User: The target is the head-tail adaptor protein from Marivivens, possibly a single domain of it: MKAPVLNTPLTLQTRTRTPDDAGGYAEGWSDVATVWAAVDARASASGTSLRIMARNDVRPALHDRILSGGRTYTINAVADAQRGFLLCFAKEDT
The starting antibody Fv, numbered sequentially along each chain, is: VH: QVQLQQPGAELVKPGASVKLSCKASGYNFERYSVHWVKQRPGHGLEWIGEIDPGTGKPNYNEKIQKKATLTADKSSSTAFMQLSSLTSEDSAVYYCARFVVDSGLDVWGAGTTVTVSS VL: DILLTQSPAILSVSPGERVSFSCRASQSVQRFLHWYQQRTNGSPRLLIKYISESVSGIPSRFSGSGSGTDFTLSINSVESEDIANYYCQQGLSDPLTFGSGTKLEIK

Modelled complex:
Amino acid sequence: MKAPVLNTPLTLQTRTRTPDDAGGYAEGWSDVATVWAAVDARASASGTSLRIMARNDVRPALHDRILSGGRTYTINAVADAQRGFLLCFAKEDT
Amino acid sequence: QVQLQQPGAELVKPGASVKLSCKASGYNFERYSVHWVKQRPGHGLEWIGEIDPGTGKPNYNEKIQKKATLTADKSSSTAFMQLSSLTSEDSAVYYCARFVVDSGLDVWGAGTTVTVSS
Amino acid sequence: DILLTQSPAILSVSPGERVSFSCRASQSVQRFLHWYQQRTNGSPRLLIKYISESVSGIPSRFSGSGSGTDFTLSINSVESEDIANYYCQQGLSDPLTFGSGTKLEIK
């Protein structure tokens, strides 16, 4: 079984929440990993969607963020792919 | 500190089973696969498989006889490997290791020495 | 399976010499080639990730190079603490595999 060409670096980020002094909290992002992936991008009227194939060493969570090329994408699905790989879908943030 | 803790030694009889533990601390256990590696004297390093702690799904080296069953317990942040039907060829040091995406397999347990003797 | 062939099996050098370790893959592992050090009675320690990327806490005398199927780990001035076995490992294709190792001896 041939491995896909994993030549696109992506930054996987997870949401952080820090209490503020007004009874709410400040939201931010922390880096989980740099992930080398095969990426298929599709444009639409609402922005770009990504189909991401990578090694399954780090598992993205729903609503994690991908930073790539100065753009951010929100993960909306994660599935197992062929053995040792995962498939991840994300949509560009508006 | 990121750590993986393993017991130092297990002495077992042929034909028995043993369950090895790998307790993680200092990181989000559910986000990173735990890998298991066997090392017999004179045989180098052999990848046994990995467990995804978030889903509980293992992935085994299909080129060797399956001796291992990999599991993970999220509540205790512990990965387990059960070795069954032990023979003298199963005497080895067994390491657990975490993949850190920025670093590869950079956190290793100290290893558990399994000795199978009659 | 991707076979990783390391040569030579034993390197014997004097302190202060430059030494190079060879790792050849039976097929492309892309950038997913990592190097480990294992001292006697110790666990493996990651030295170099993704062919040539540095690892925090590893002396700068260690470096890596190569591409695709041919890879080299180098120590630019060997020290006595570098006595160990050195392994390459591919993380691209299941089953993940290690090279057979090269033992470094200091004269």

Expert: Every structure and binding outcome here comes from computation rather than measurement.

User: What does light-chain L96E do? This CDR-L3 leucine only grazes target R55.

Expert: The modelled interface improves, and this variant becomes the parent sequence. The glutamate forms a salt bridge with target R55, and heavy-chain H35 gains a hydrogen bond to target D57. The new charge pair probably outweighs the cost of sitting near the negative D57.

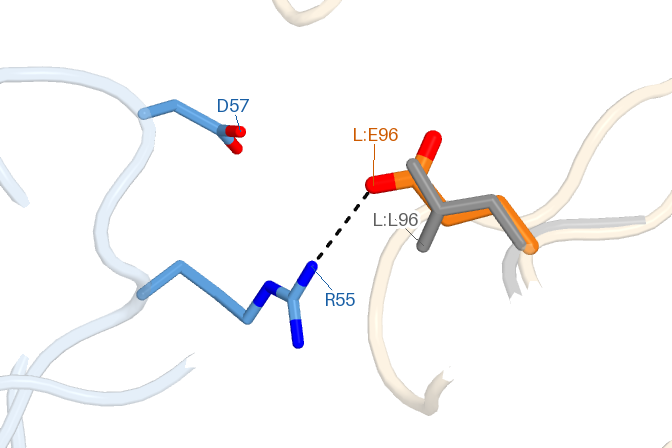
Light-chain L96E beside target R55 and D57, with the old side chain gray, the new one orange and target residues blue. In every panel, a dashed line is a polar contact in that particular model; only those that persist from model to model count as bonds in the text.

User: What about heavy-chain R31K/Y32K in CDR-H1? R31 forms a salt bridge with target D64 and hydrogen-bonds to T14 and, backbone to backbone, R59. Y32 rests against target V58 and hydrogen-bonds to the V32 backbone.

Expert: The pair is predicted to diminish binding. K31 retains only a backbone hydrogen bond to target R59, which K32 just brushes. Despite some new CDR-H3 packing, heavy-chain S33 and H35 lose their hydrogen bonds in the target's N56–D57 region. Either substitution could be responsible.

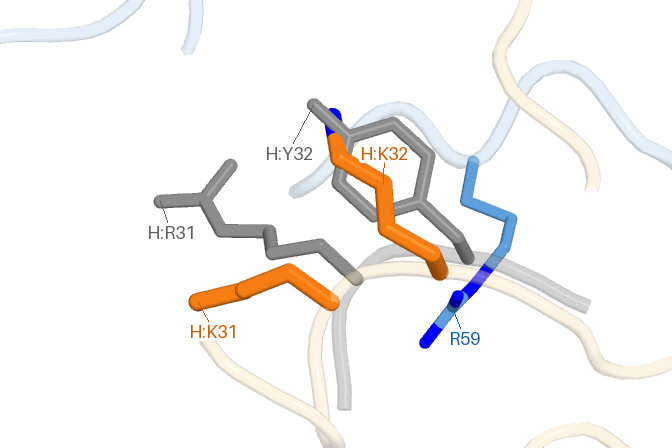
Heavy-chain R31K/Y32K near target R59.

User: And heavy-chain R31Q, replacing the arginine that reaches target T14, R59 and D64?

Expert: The modelled interface deteriorates sharply, leaving no reliable pose. Glutamine can hydrogen-bond, but it is shorter and uncharged, so losing the D64 salt bridge is a likely cause.

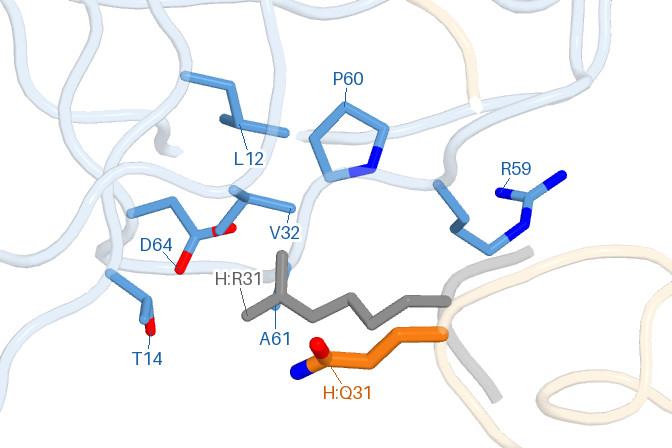
Heavy-chain R31Q overlaid on the parent pose, near target T14, R59 and D64.

User: How does light-chain L92F/S93K fare? In CDR-L3, L92 lies against target A3 and hydrogen-bonds to R55 through its backbone, while S93 hardly meets R55.

Expert: Predicted binding falls steeply, and the antibody cannot be placed with confidence. The ring may crowd A3, or the lysine may repel R55; this variant cannot separate the two.

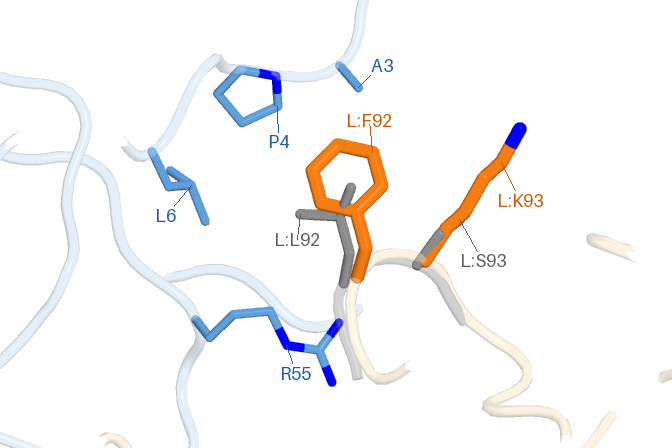
Light-chain L92F/S93K with target A3, P4, L6 and R55.

User: What happens with heavy-chain R31G, at the position that pairs with target D64?

Expert: It is predicted to diminish binding greatly, with no trustworthy pose. Glycine could still make the backbone bond to target R59, but offers nothing to T14 or D64 and may loosen the loop.

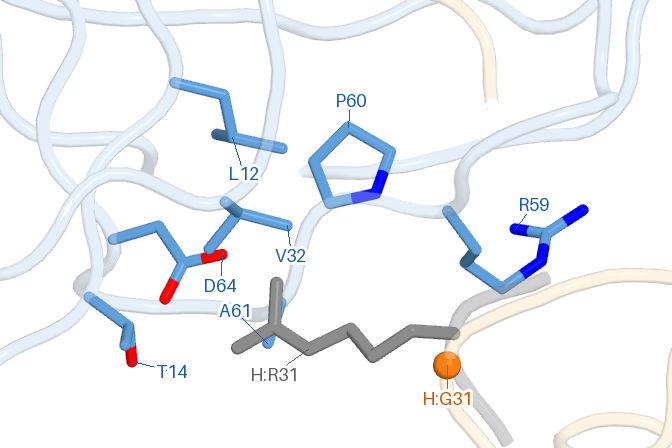
Heavy-chain R31G overlaid on the parent pose, near target T14, R59 and D64.

User: And heavy-chain R31M, putting a long nonpolar chain where arginine meets target T14 and D64?

Expert: Again the modelled interface deteriorates severely, and no dependable pose emerges. Length alone appears insufficient, which points to arginine's charged, hydrogen-bonding tip.

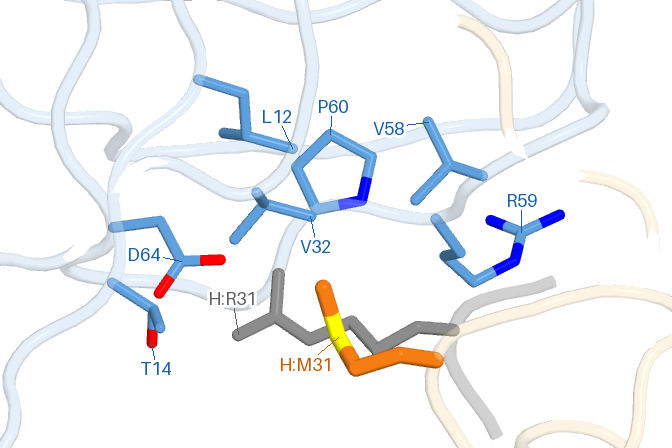
Heavy-chain R31M with target T14, R59 and D64.

User: The light chain has its own R31, in CDR-L1, lying against target W36. What does R31I do there?

Expert: Predicted binding drops heavily, and the placement becomes uncertain. Arginine can lay its long chain and flat, charged end along an aromatic ring, which short, branched isoleucine probably cannot reproduce.

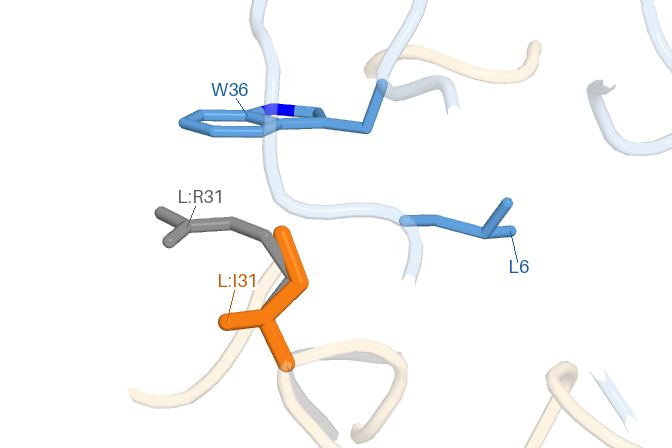
Light-chain R31I overlaid on the parent pose, near target L6 and W36.

User: What about light-chain F32Y/G91W? F32 in CDR-L1 contacts target L6, and the backbone of G91 in CDR-L3 hydrogen-bonds to target R55.

Expert: Together they make the modelled interface deteriorate badly, with no convincing pose. Tryptophan adds considerable bulk beside R55, but the tyrosine could also be at fault.

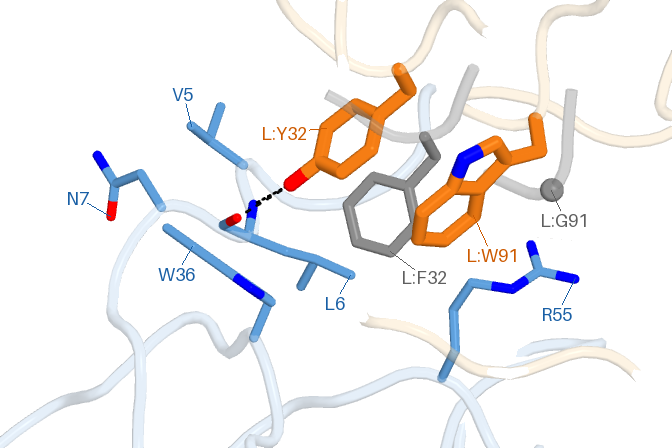
Light-chain F32Y/G91W with target L6, W36 and R55.

User: And light-chain L92Q, changing the leucine that touches target A3 and bonds to R55 through its backbone?

Expert: A large loss of binding is predicted, and the pose is unresolved. Glutamine has the same backbone groups, so the loss suggests that leucine's nonpolar fit against A3 matters.

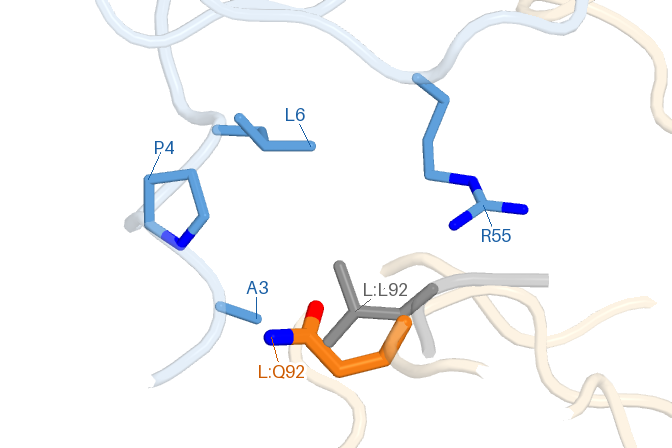
Light-chain L92Q overlaid on the parent pose, near target A3, L6 and R55.

User: How about heavy-chain Y32G with light-chain L92Y? The tyrosine contacts target V32 and V58, and the leucine target A3 and R55.

Expert: The modelled interface deteriorates drastically, giving no credible pose. Glycine removes the ring that covers V58, while tyrosine may be too bulky beside A3. Neither can be blamed individually.

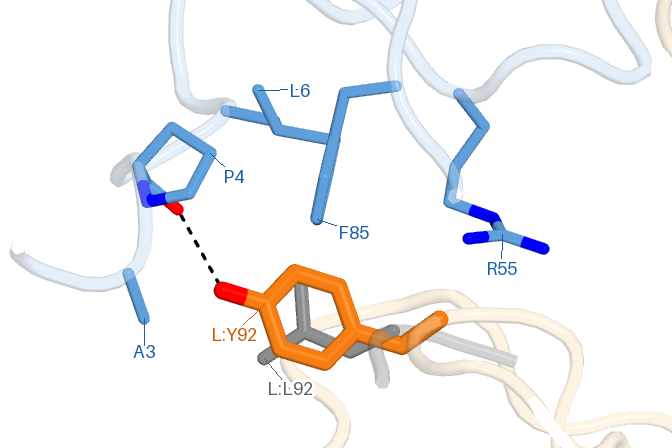
The light-chain L92Y substitution with target A3, P4, L6 and R55.

User: What does heavy-chain S103P do? This CDR-H3 serine only skims target V32, A33 and T34.

Expert: It is predicted to boost binding, and joins L96E in the parent sequence. Proline itself touches target A33 and T34 only lightly, but neighbouring heavy-chain D102 gains a backbone-to-backbone hydrogen bond with T34. Proline's rigidity probably holds the loop in a shape suited to that target strand.

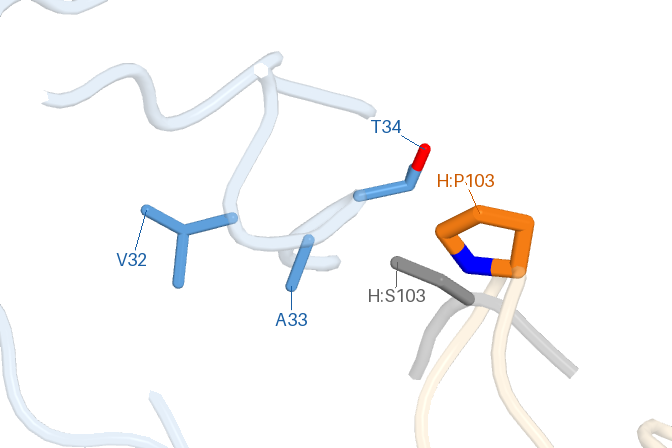
Heavy-chain S103P beside target V32, A33 and T34.

User: And light-chain F32Y alone? The phenylalanine now sits against both target L6 and W36.

Expert: The modelled interface deteriorates sharply. Tyrosine still contacts target L6, reaches R55 and hydrogen-bonds to the W36 backbone, but it no longer packs against W36, and light-chain Q30 loses its packing with target V5. Accommodating the hydroxyl may shift the loop, at a cost the new hydrogen bond does not repay.

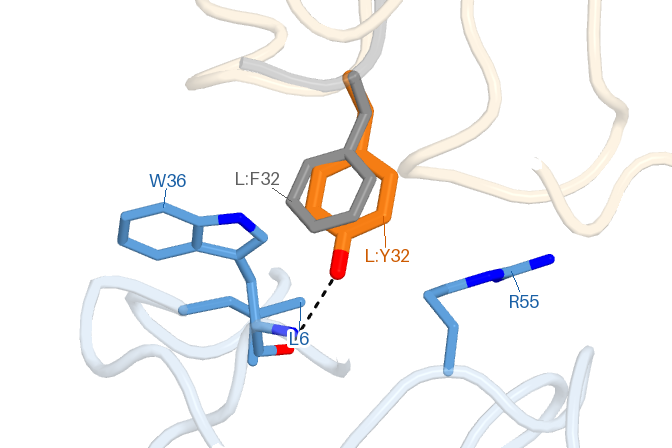
Light-chain F32Y with target L6, W36 and R55.

User: What about heavy-chain P103T, replacing the proline that brushes target A33 and T34?

Expert: This is predicted to diminish binding, so proline stays. Threonine makes no consistent target contact, and the backbone-to-backbone bond between heavy-chain D102 and target T34 disappears. Serine lacks that bond too, supporting the idea that proline shapes the loop.

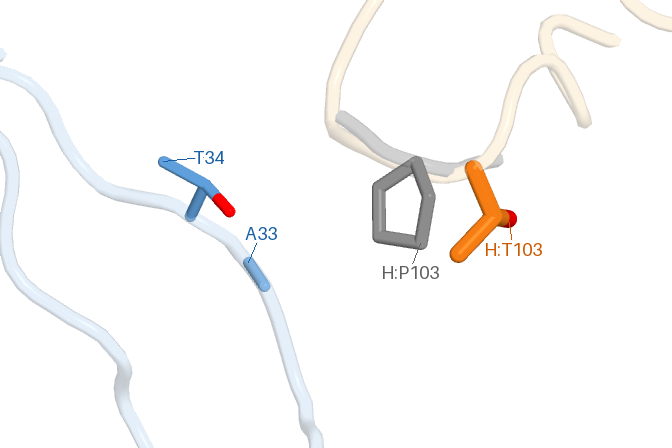
Heavy-chain P103T near target A33 and T34.

User: How does heavy-chain R31K with light-chain F32L fare? The arginine binds target T14, R59 and D64, and the phenylalanine contacts target L6 and W36.

Expert: Predicted binding declines greatly, without a reliable pose. Lysine may miss D64, as it does in the earlier lysine variant, and leucine offers W36 no aromatic face. Their separate contributions are unknown.

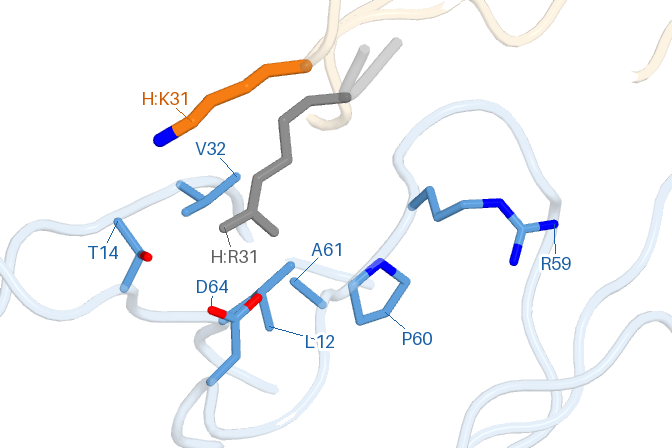
The heavy-chain R31K substitution overlaid on the parent pose, near target T14, R59 and D64.

User: And heavy-chain Y32N, where the ring rests on target V58?

Expert: The modelled interface deteriorates. Asparagine makes only glancing contact with target D57 and V58, and is probably too small and polar to cover the valine.

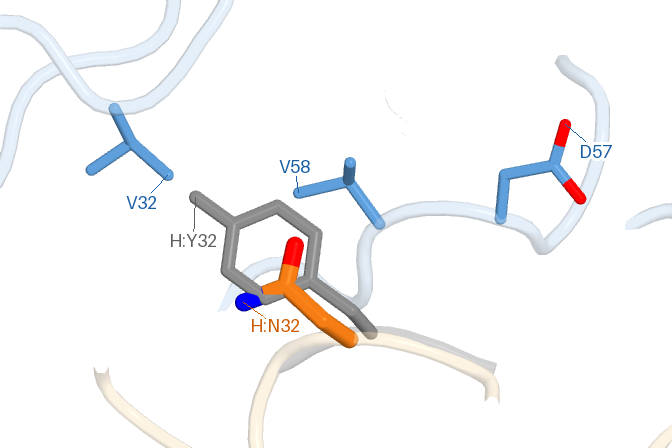
Heavy-chain Y32N with target V32, D57 and V58.

User: What about heavy-chain Y32F/S33T? Y32 contacts target V58, while S33 hydrogen-bonds to the backbones of target N56 and D57.

Expert: The pair is predicted to boost binding and enters the parent sequence. F32 keeps the V58 contact, and T33 keeps both hydrogen bonds while adding packing against D57. Light-chain D94 also regains a salt bridge with target R83. Threonine's extra methyl may tighten the fit and the tyrosine hydroxyl seems dispensable, but neither substitution is tested alone.

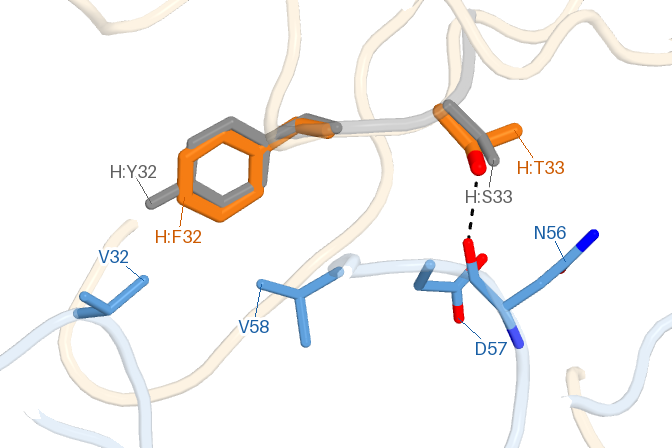
Heavy-chain Y32F/S33T with target V32, N56, D57 and V58.

User: Which design is best overall?

Expert: The one carrying heavy-chain Y32F/S33T/S103P and light-chain L96E. Its interface is confidently modelled, and its predicted binding is far better than the starting antibody's: VH: QVQLQQPGAELVKPGASVKLSCKASGYNFERFTVHWVKQRPGHGLEWIGEIDPGTGKPNYNEKIQKKATLTADKSSSTAFMQLSSLTSEDSAVYYCARFVVDPGLDVWGAGTTVTVSS VL: DILLTQSPAILSVSPGERVSFSCRASQSVQRFLHWYQQRTNGSPRLLIKYISESVSGIPSRFSGSGSGTDFTLSINSVESEDIANYYCQQGLSDPETFGSGTKLEIK

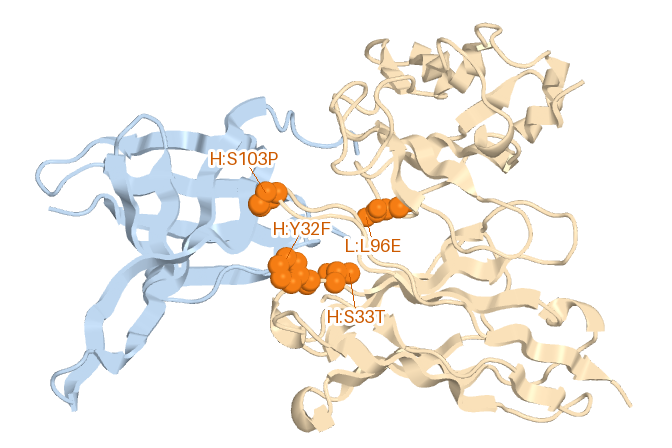
The final complex, with the target pale blue, the antibody pale orange and side chains that differ from the start as orange spheres.

User: What does this target want from a binder?

Expert: The predictions favor complementary charges around the target's R55–R59 stretch and its neighbours. Heavy-chain R31 pairs with target D64, and light-chain D94 and E96 with target R55. Heavy-chain D52, K57 and E62 meet target R59, D80 and R83 respectively, though no variant tests them.

They also favor closely fitted packing: an aromatic ring at heavy-chain 32 over target V58, leucine at light-chain 92 against target A3, and light-chain R31 and F32 against target W36, with F32 also covering L6. A small hydroxyl side chain at heavy-chain 33 suits the target's N56 backbone, and proline at heavy-chain 103 appears to position CDR-H3 along target T34.

The changes they disfavor are removing the charge at heavy-chain 31, putting a small polar residue at heavy-chain 32, swapping light-chain R31 for isoleucine, adding a hydroxyl to light-chain F32, and making light-chain 92 polar. Bulky rings at light-chain 91 or 92 also look risky, although they appear only alongside other substitutions.